The target is the putative Se/S carrier protein-like domain-containing protein from Eubacteriales.

Target sequence: MKKYVLSFNSTHHAILAEGVFKSEAIEYKMIPTPRHVSLSCGLSIVFSKDDLDKVNKLIEEKKIEGEVFDY

Starting antibody Fv, numbered sequentially along each chain: VH: QVQLVQSGAEVKKPGSSVKVSCKASGGTSTNSATHWVRQAPGQGLEWMGEILPSYDYADYNQRFKGRVTITADESTSTAYMELSSLRSEDTAVYYCARILLIDGGLVIDIWGQGTLVTVSS VL: DIVMTQTPLSLSVTPGQPASISCRSSQSLVLTDGNSNLHWYLQKPGQSPQLLIYEASNRASGVPDRFSGSGSGTDFTLKISRVEAEDVGVYYCMQFYQNPHTFGQGTKLEIK

Every structure and outcome here reflects how a prediction model sees the interface, and none is a laboratory measurement.

## Variant 1

Q: Heavy-chain L52 rests against target T11 and I15. Light-chain T32 touches target E65 and makes backbone hydrogen bonds to K62 and E65, while light-chain N37 hydrogen-bonds to target H12. What does heavy-chain L52V with light-chain T32R/N37G do?

A: It scores far above the start and becomes the current lead. V52 keeps only target I15, and G37 has no steady contact. R32 adds packing against target I59 and a hydrogen bond to the G66 backbone, while light-chain N99 gains hydrogen bonds to target T11. Arginine's reach may help, but no single change can take the credit.

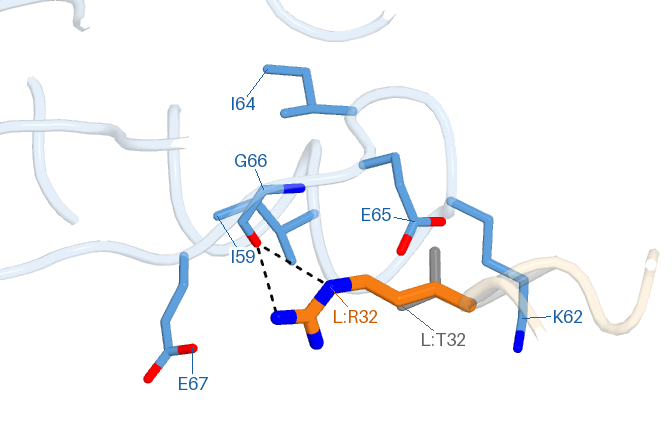
Light-chain T32R, with the old side chain in gray, the new in orange, and target residues including I59, E65 and G66 in blue. In every panel, a dashed line is a polar contact in that particular model; some don't hold up in repeat predictions, and the text doesn't count them.

## Variant 2

Q: Heavy-chain Y55 lies against target I15, E18, M30 and L43 and hydrogen-bonds to E18. Light-chain F96 meets target H12. How does heavy-chain Y55F/light-chain F96G fare?

A: The predicted effect is strongly negative. F55 loses I15 and the E18 hydrogen bond, and G96 leaves H12. Some contacts appear elsewhere, but light-chain N99 loses its bonds to target T11. Glycine both removes a ring and loosens the backbone, a plausible cost that this pair does not isolate.

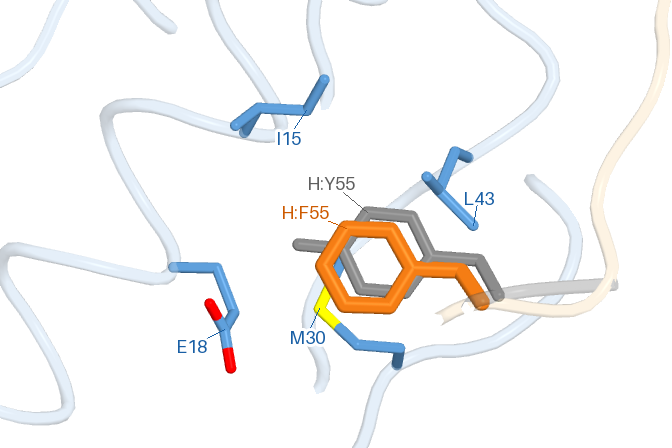
Heavy-chain Y55F beside target I15, E18, M30 and L43.

## Variant 3

Q: Light-chain N99 hydrogen-bonds to the side chain and backbone of target T11, and its own backbone bonds to target N9 and S40. What follows from N99S?

A: This change is predicted to be strongly deleterious. S99 retains only the backbone bond with N9. Serine is probably too short to replace an amide that can donate and accept hydrogen bonds at T11.

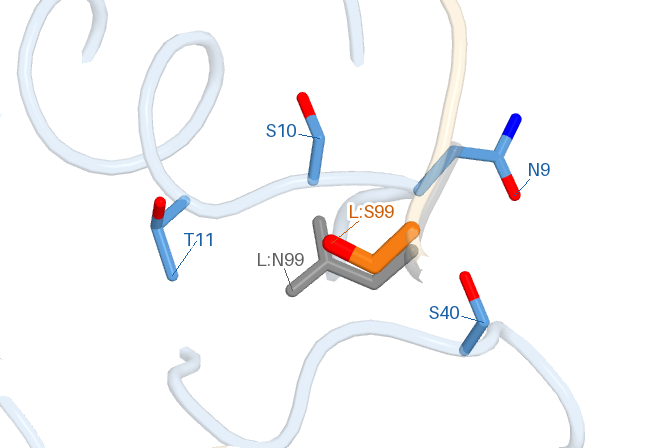
Light-chain N99S with target N9, S10, T11 and S40.

## Variant 4

Q: Heavy-chain I99, in CDR-H3, makes no consistent contact with the target. What is the effect of I99L?

A: It is predicted to be beneficial, and L99 joins the current lead. Leucine only grazes target H12 and I15. Its shape may suit the loop better, but such faint contacts do not explain the gain.

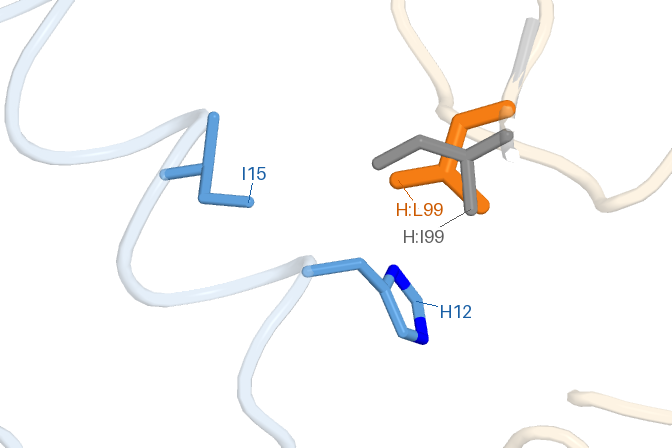
Heavy-chain I99L near target H12 and I15.

## Variant 5

Q: Light-chain R32 lies along target I59 and E65, with a backbone hydrogen bond to E65. How does R32V compare?

A: It scores below the current lead. Valine keeps both interactions with E65 but loses I59. The backbone bond needs no particular side chain, whereas reaching I59 seems to take a long one.

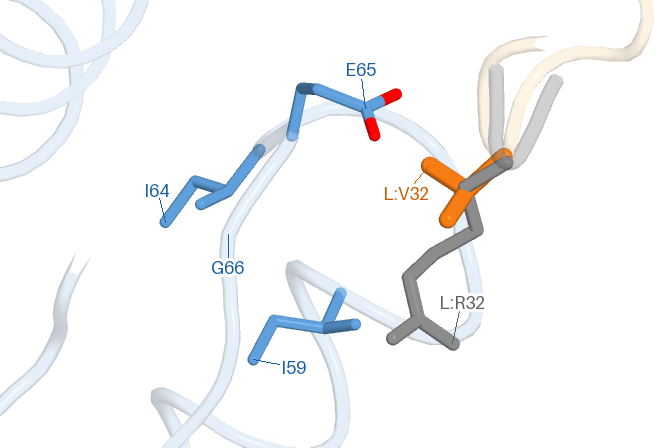
Light-chain R32V with target I59, I64, E65 and G66.

## Variant 6

Q: Heavy-chain G105 brushes target L16, and light-chain L31 sits against target E65. What comes of heavy-chain G105K/light-chain L31T?

A: The predicted effect is positive, and both changes enter the current lead. K105 still brushes L16 and T31 still meets E65, so the contacts offer no explanation. Replacing glycine might steady CDR-H3, or threonine might better suit a charged neighbor.

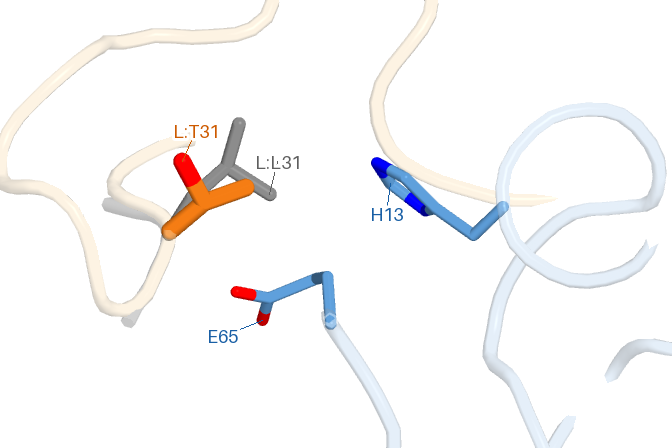
Light-chain L31T beside target H13 and E65.

## Variant 7

Q: Heavy-chain Y55 covers target I15, E18, M30 and L43, and heavy-chain L106 contacts target H12, I15 and L16. Light-chain Y97 skims target N9, S10 and H13. What happens with heavy-chain Y55R/L106I plus light-chain Y97N?

A: The variant scores far below the current lead. R55 forms a salt bridge with target E18 but gives up its packing and approaches the like-charged K22. I106 loses I15, N97 stays peripheral, and light-chain N99 loses its bond to the target T11 backbone. Charge repulsion and poorer packing may both contribute.

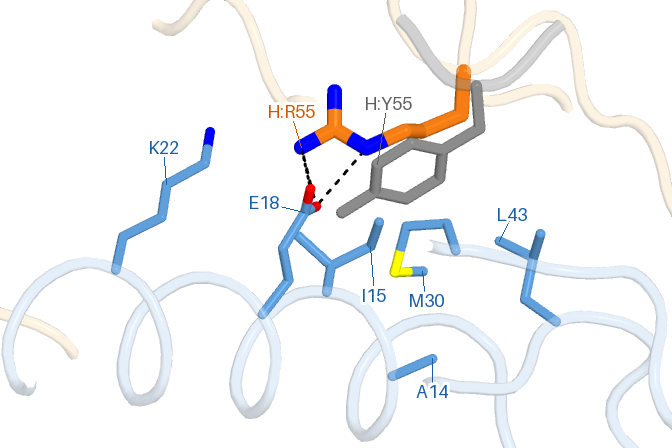
Heavy-chain Y55R among target I15, E18, K22, M30 and L43.

## Variant 8

Q: Heavy-chain Y57 nestles against target T11, G42 and L43 and hydrogen-bonds to the G42 backbone. Light-chain Y97 lightly touches target N9, S10 and H13. What does heavy-chain Y57H/light-chain Y97E do?

A: The pair is predicted to be strongly deleterious. H57 still meets G42 and L43 but loses T11 and the hydrogen bond, while E97 remains marginal. Heavy-chain D59 picks up a bond to target G42, yet light-chain N99 loses its bonds to target T11. Disruption around T11 is a likely cause.

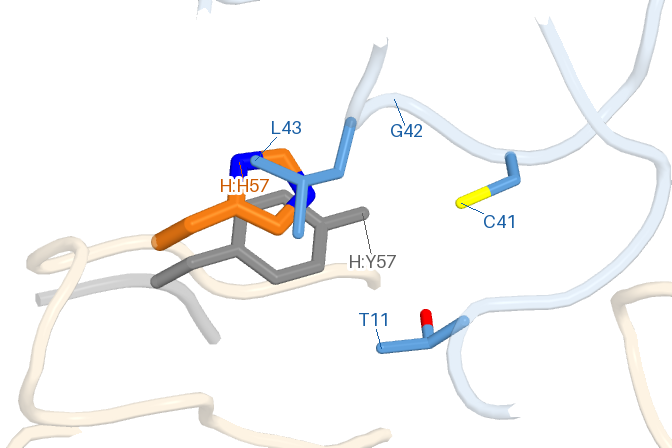
Heavy-chain Y57H with target T11, C41, G42 and L43.

## Variant 9

Q: Heavy-chain L106 sits on a target helix at H12, I15 and L16. How does L106R fare?

A: The predicted effect is large and negative. R106 makes no steady target contact. Heavy-chain Y57 also comes off target T11, and light-chain F96 and N99 lose hydrogen bonds to target H12 and T11, respectively. This largely nonpolar patch probably accommodates a long, charged side chain poorly.

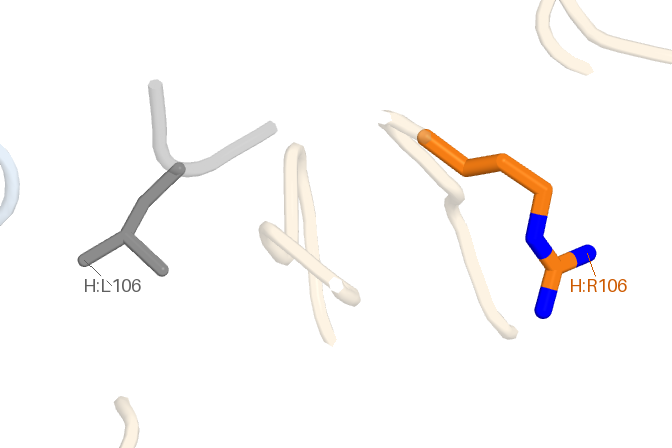
Heavy-chain L106R, with the old binder laid onto the new pose and no target residue close enough to draw.

## Variant 10

Q: Heavy-chain L99 grazes target H12 and I15, and light-chain D33 rests against target K62. What is the result of heavy-chain L99I/light-chain D33N?

A: It scores far below the current lead. I99 grazes only H12 and N33 keeps K62, but heavy-chain L106 loses its packing against target H12, I15 and L16. Isoleucine may reshape CDR-H3, consistent with variant 4, although removing a negative charge beside K62 could also matter.

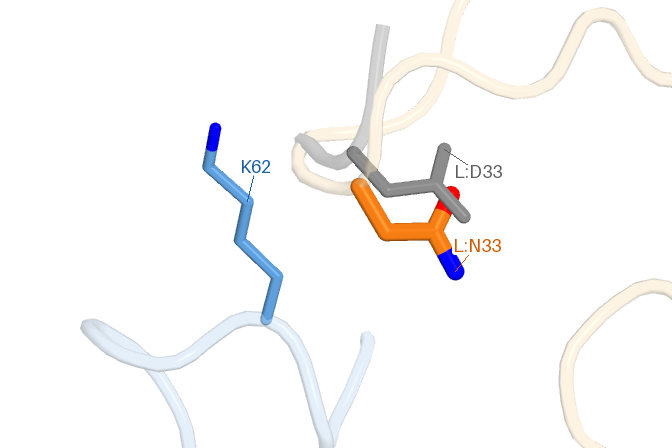
Light-chain D33N next to target K62.

## Variant 11

Q: Heavy-chain Y55 contacts target I15, E18, M30 and L43. Light-chain R32 engages target I59, E65 and G66, and light-chain Q98 touches target N9. How does heavy-chain Y55H with light-chain R32Y/Q98S compare?

A: The combination is predicted to be neutral, so the current lead stays. H55 hydrogen-bonds to E18 and keeps M30, Y32 preserves arginine's contacts, and S98 still meets N9. Tyrosine appears to supply the reach that valine lacks at light-chain position 32, though opposing effects could cancel here.

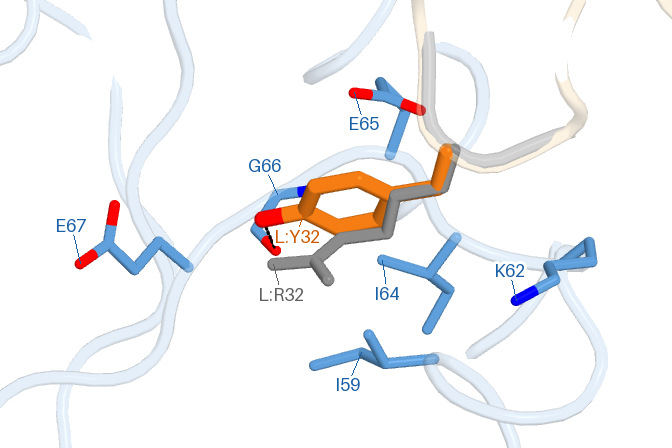
Light-chain R32Y with target residues including I59, E65 and G66.

## Variant 12

Q: Heavy-chain Y55 hydrogen-bonds to target E18 and lies over I15, M30 and L43, while heavy-chain L99 skims target H12 and I15. What does Y55V/L99T do?

A: It scores about level with the current lead and is not carried forward. V55 only brushes tyrosine's partners, and T99 has no steady contact. Direct contact from these positions seems dispensable. Threonine branches as isoleucine does, so branching alone cannot account for the poorer showing of I99.

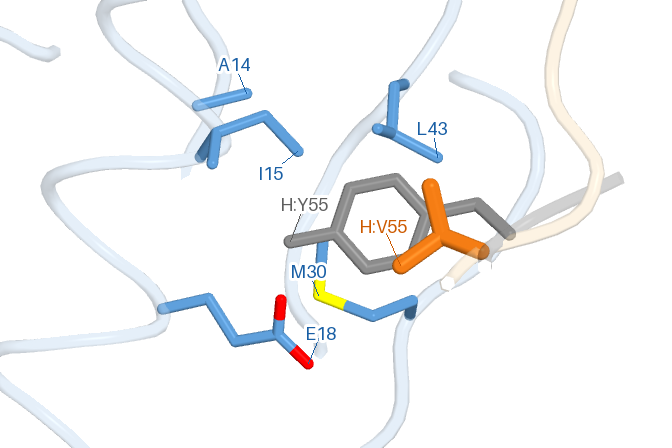
Heavy-chain Y55V near target A14, I15, E18, M30 and L43.

## Variant 13

Q: Heavy-chain S32 touches target I15, and heavy-chain Y57 spans target T11, G42 and L43. What follows from S32T/Y57L?

A: The predicted effect is negative. T32 scarcely reaches I15, and L57 lies against target P32 and L43, giving up T11 and the G42 hydrogen bond. Heavy-chain V52 and Y55 and light-chain D33 also lose contacts. Leucine's hydrophobicity may be no substitute for tyrosine's ring and hydroxyl, though S32T could share the cost.

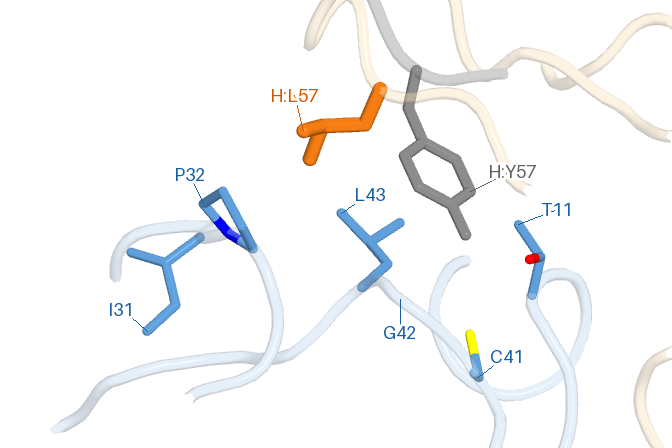
Heavy-chain Y57L with target residues including T11, P32, G42 and L43.

## Variant 14

Q: Heavy-chain Y57 bonds to the target G42 backbone and contacts T11 and L43. Light-chain Y97 grazes target N9, S10 and H13. How does heavy-chain Y57V/light-chain Y97K fare?

A: It is predicted to be deleterious. V57 touches G42 and L43 but loses T11 and the hydrogen bond, and light-chain N99 loses its bond to the target T11 backbone. K97 stays at the fringe, so the smaller residue at heavy-chain position 57 is the likelier cause.

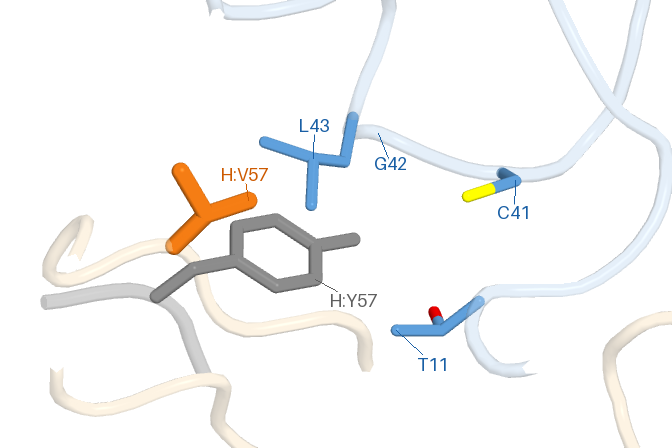
Heavy-chain Y57V beside target T11, C41, G42 and L43.

## Variant 15

Q: Light-chain T31 meets target E65, and light-chain F96 holds target H12 through packing and a backbone hydrogen bond. What comes of T31Q/F96L?

A: This variant scores below the current lead. Q31 adds a hydrogen bond to target H13, L96 keeps the H12 contacts, and heavy-chain N31 gains a bond to target E18. However, heavy-chain Y57 and light-chain N99 both let go of target T11, which may outweigh the new bonds.

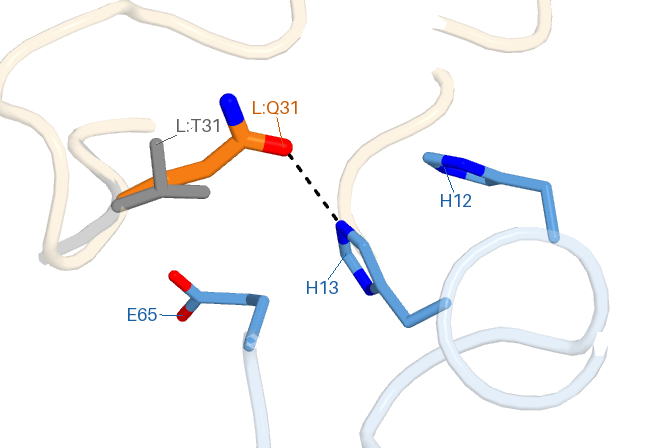
Light-chain T31Q with target H12, H13 and E65.

## Variant 16

Q: Heavy-chain Y55 lies across target I15, E18, M30 and L43, with a hydrogen bond to E18. What does Y55L do on its own?

A: It is predicted to be neutral, and the current lead keeps tyrosine. L55 contacts only M30 and L43. The E18 bond apparently adds little, perhaps because water can satisfy that glutamate equally well.

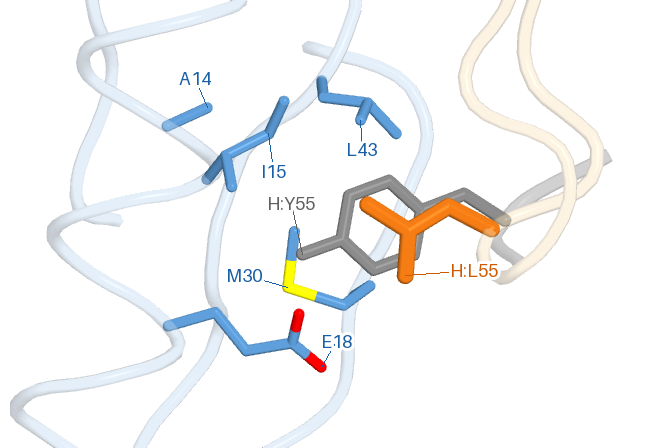
Heavy-chain Y55L among target A14, I15, E18, M30 and L43.

## Variant 17

Q: Heavy-chain Y57 engages target T11, G42 and L43, while light-chain H101 just brushes target S10 and H12. What is the effect of heavy-chain Y57A/light-chain H101F?

A: The predicted effect is strongly negative. The binder cannot be placed on the target with confidence, so new contacts cannot be read. Losing the tyrosine ring is a plausible cause, but the bulkier F101 may contribute.

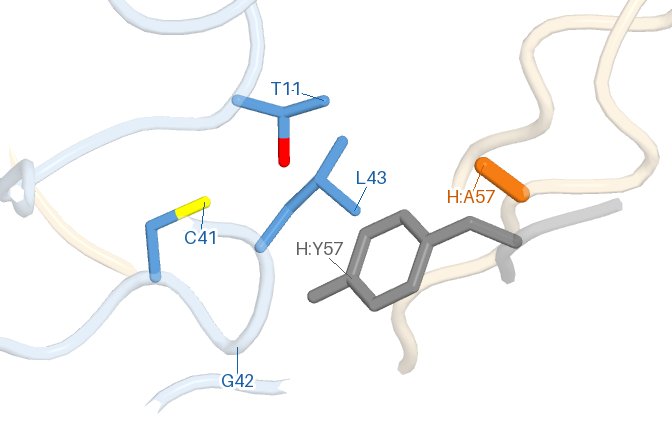
Heavy-chain Y57A, laid onto the earlier design's pose, with target T11, C41, G42 and L43.

## The final design

Variant 6 is the best overall, carrying heavy-chain L52V/I99L/G105K and light-chain L31T/T32R/N37G. It scores far above the start, and its interface is predicted with confidence.

Final sequence: VH: QVQLVQSGAEVKKPGSSVKVSCKASGGTSTNSATHWVRQAPGQGLEWMGEIVPSYDYADYNQRFKGRVTITADESTSTAYMELSSLRSEDTAVYYCARLLLIDGKLVIDIWGQGTLVTVSS VL: DIVMTQTPLSLSVTPGQPASISCRSSQSLVTRDGNSGLHWYLQKPGQSPQLLIYEASNRASGVPDRFSGSGSGTDFTLKISRVEAEDVGVYYCMQFYQNPHTFGQGTKLEIK

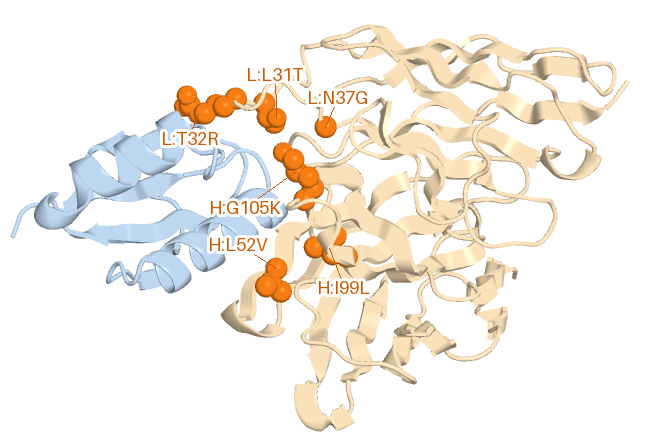
The whole final complex, with the target in pale blue, the binder in pale orange, and side chains that differ from the start as orange spheres.

## What this target wants

The predictions favor a binder that surrounds target T11. Light-chain N99 supplies an amide that serine cannot replace, and heavy-chain E50, never varied, adds a hydrogen bond. Heavy-chain Y57 links target T11 to G42 and L43. Every variant replacing this tyrosine scores lower, although each also carries another change.

On the target helix, the predictions favor hydrophobic leucine at heavy-chain 106, with leucine over isoleucine at heavy-chain 99. Light-chain F96 against target H12 also looks worth keeping, though it is never changed alone. At light-chain 32 they favor a side chain long enough to reach target I59, such as arginine or possibly tyrosine.

Heavy-chain 55 is more forgiving than its contacts suggest, accepting leucine alone and histidine or valine in combinations. The predictions argue against arginine at heavy-chain 106, shorter side chains at light-chain 32 and 99, and, less certainly, positive charge near target K22 or trading the T11 contacts for hydrogen bonds elsewhere.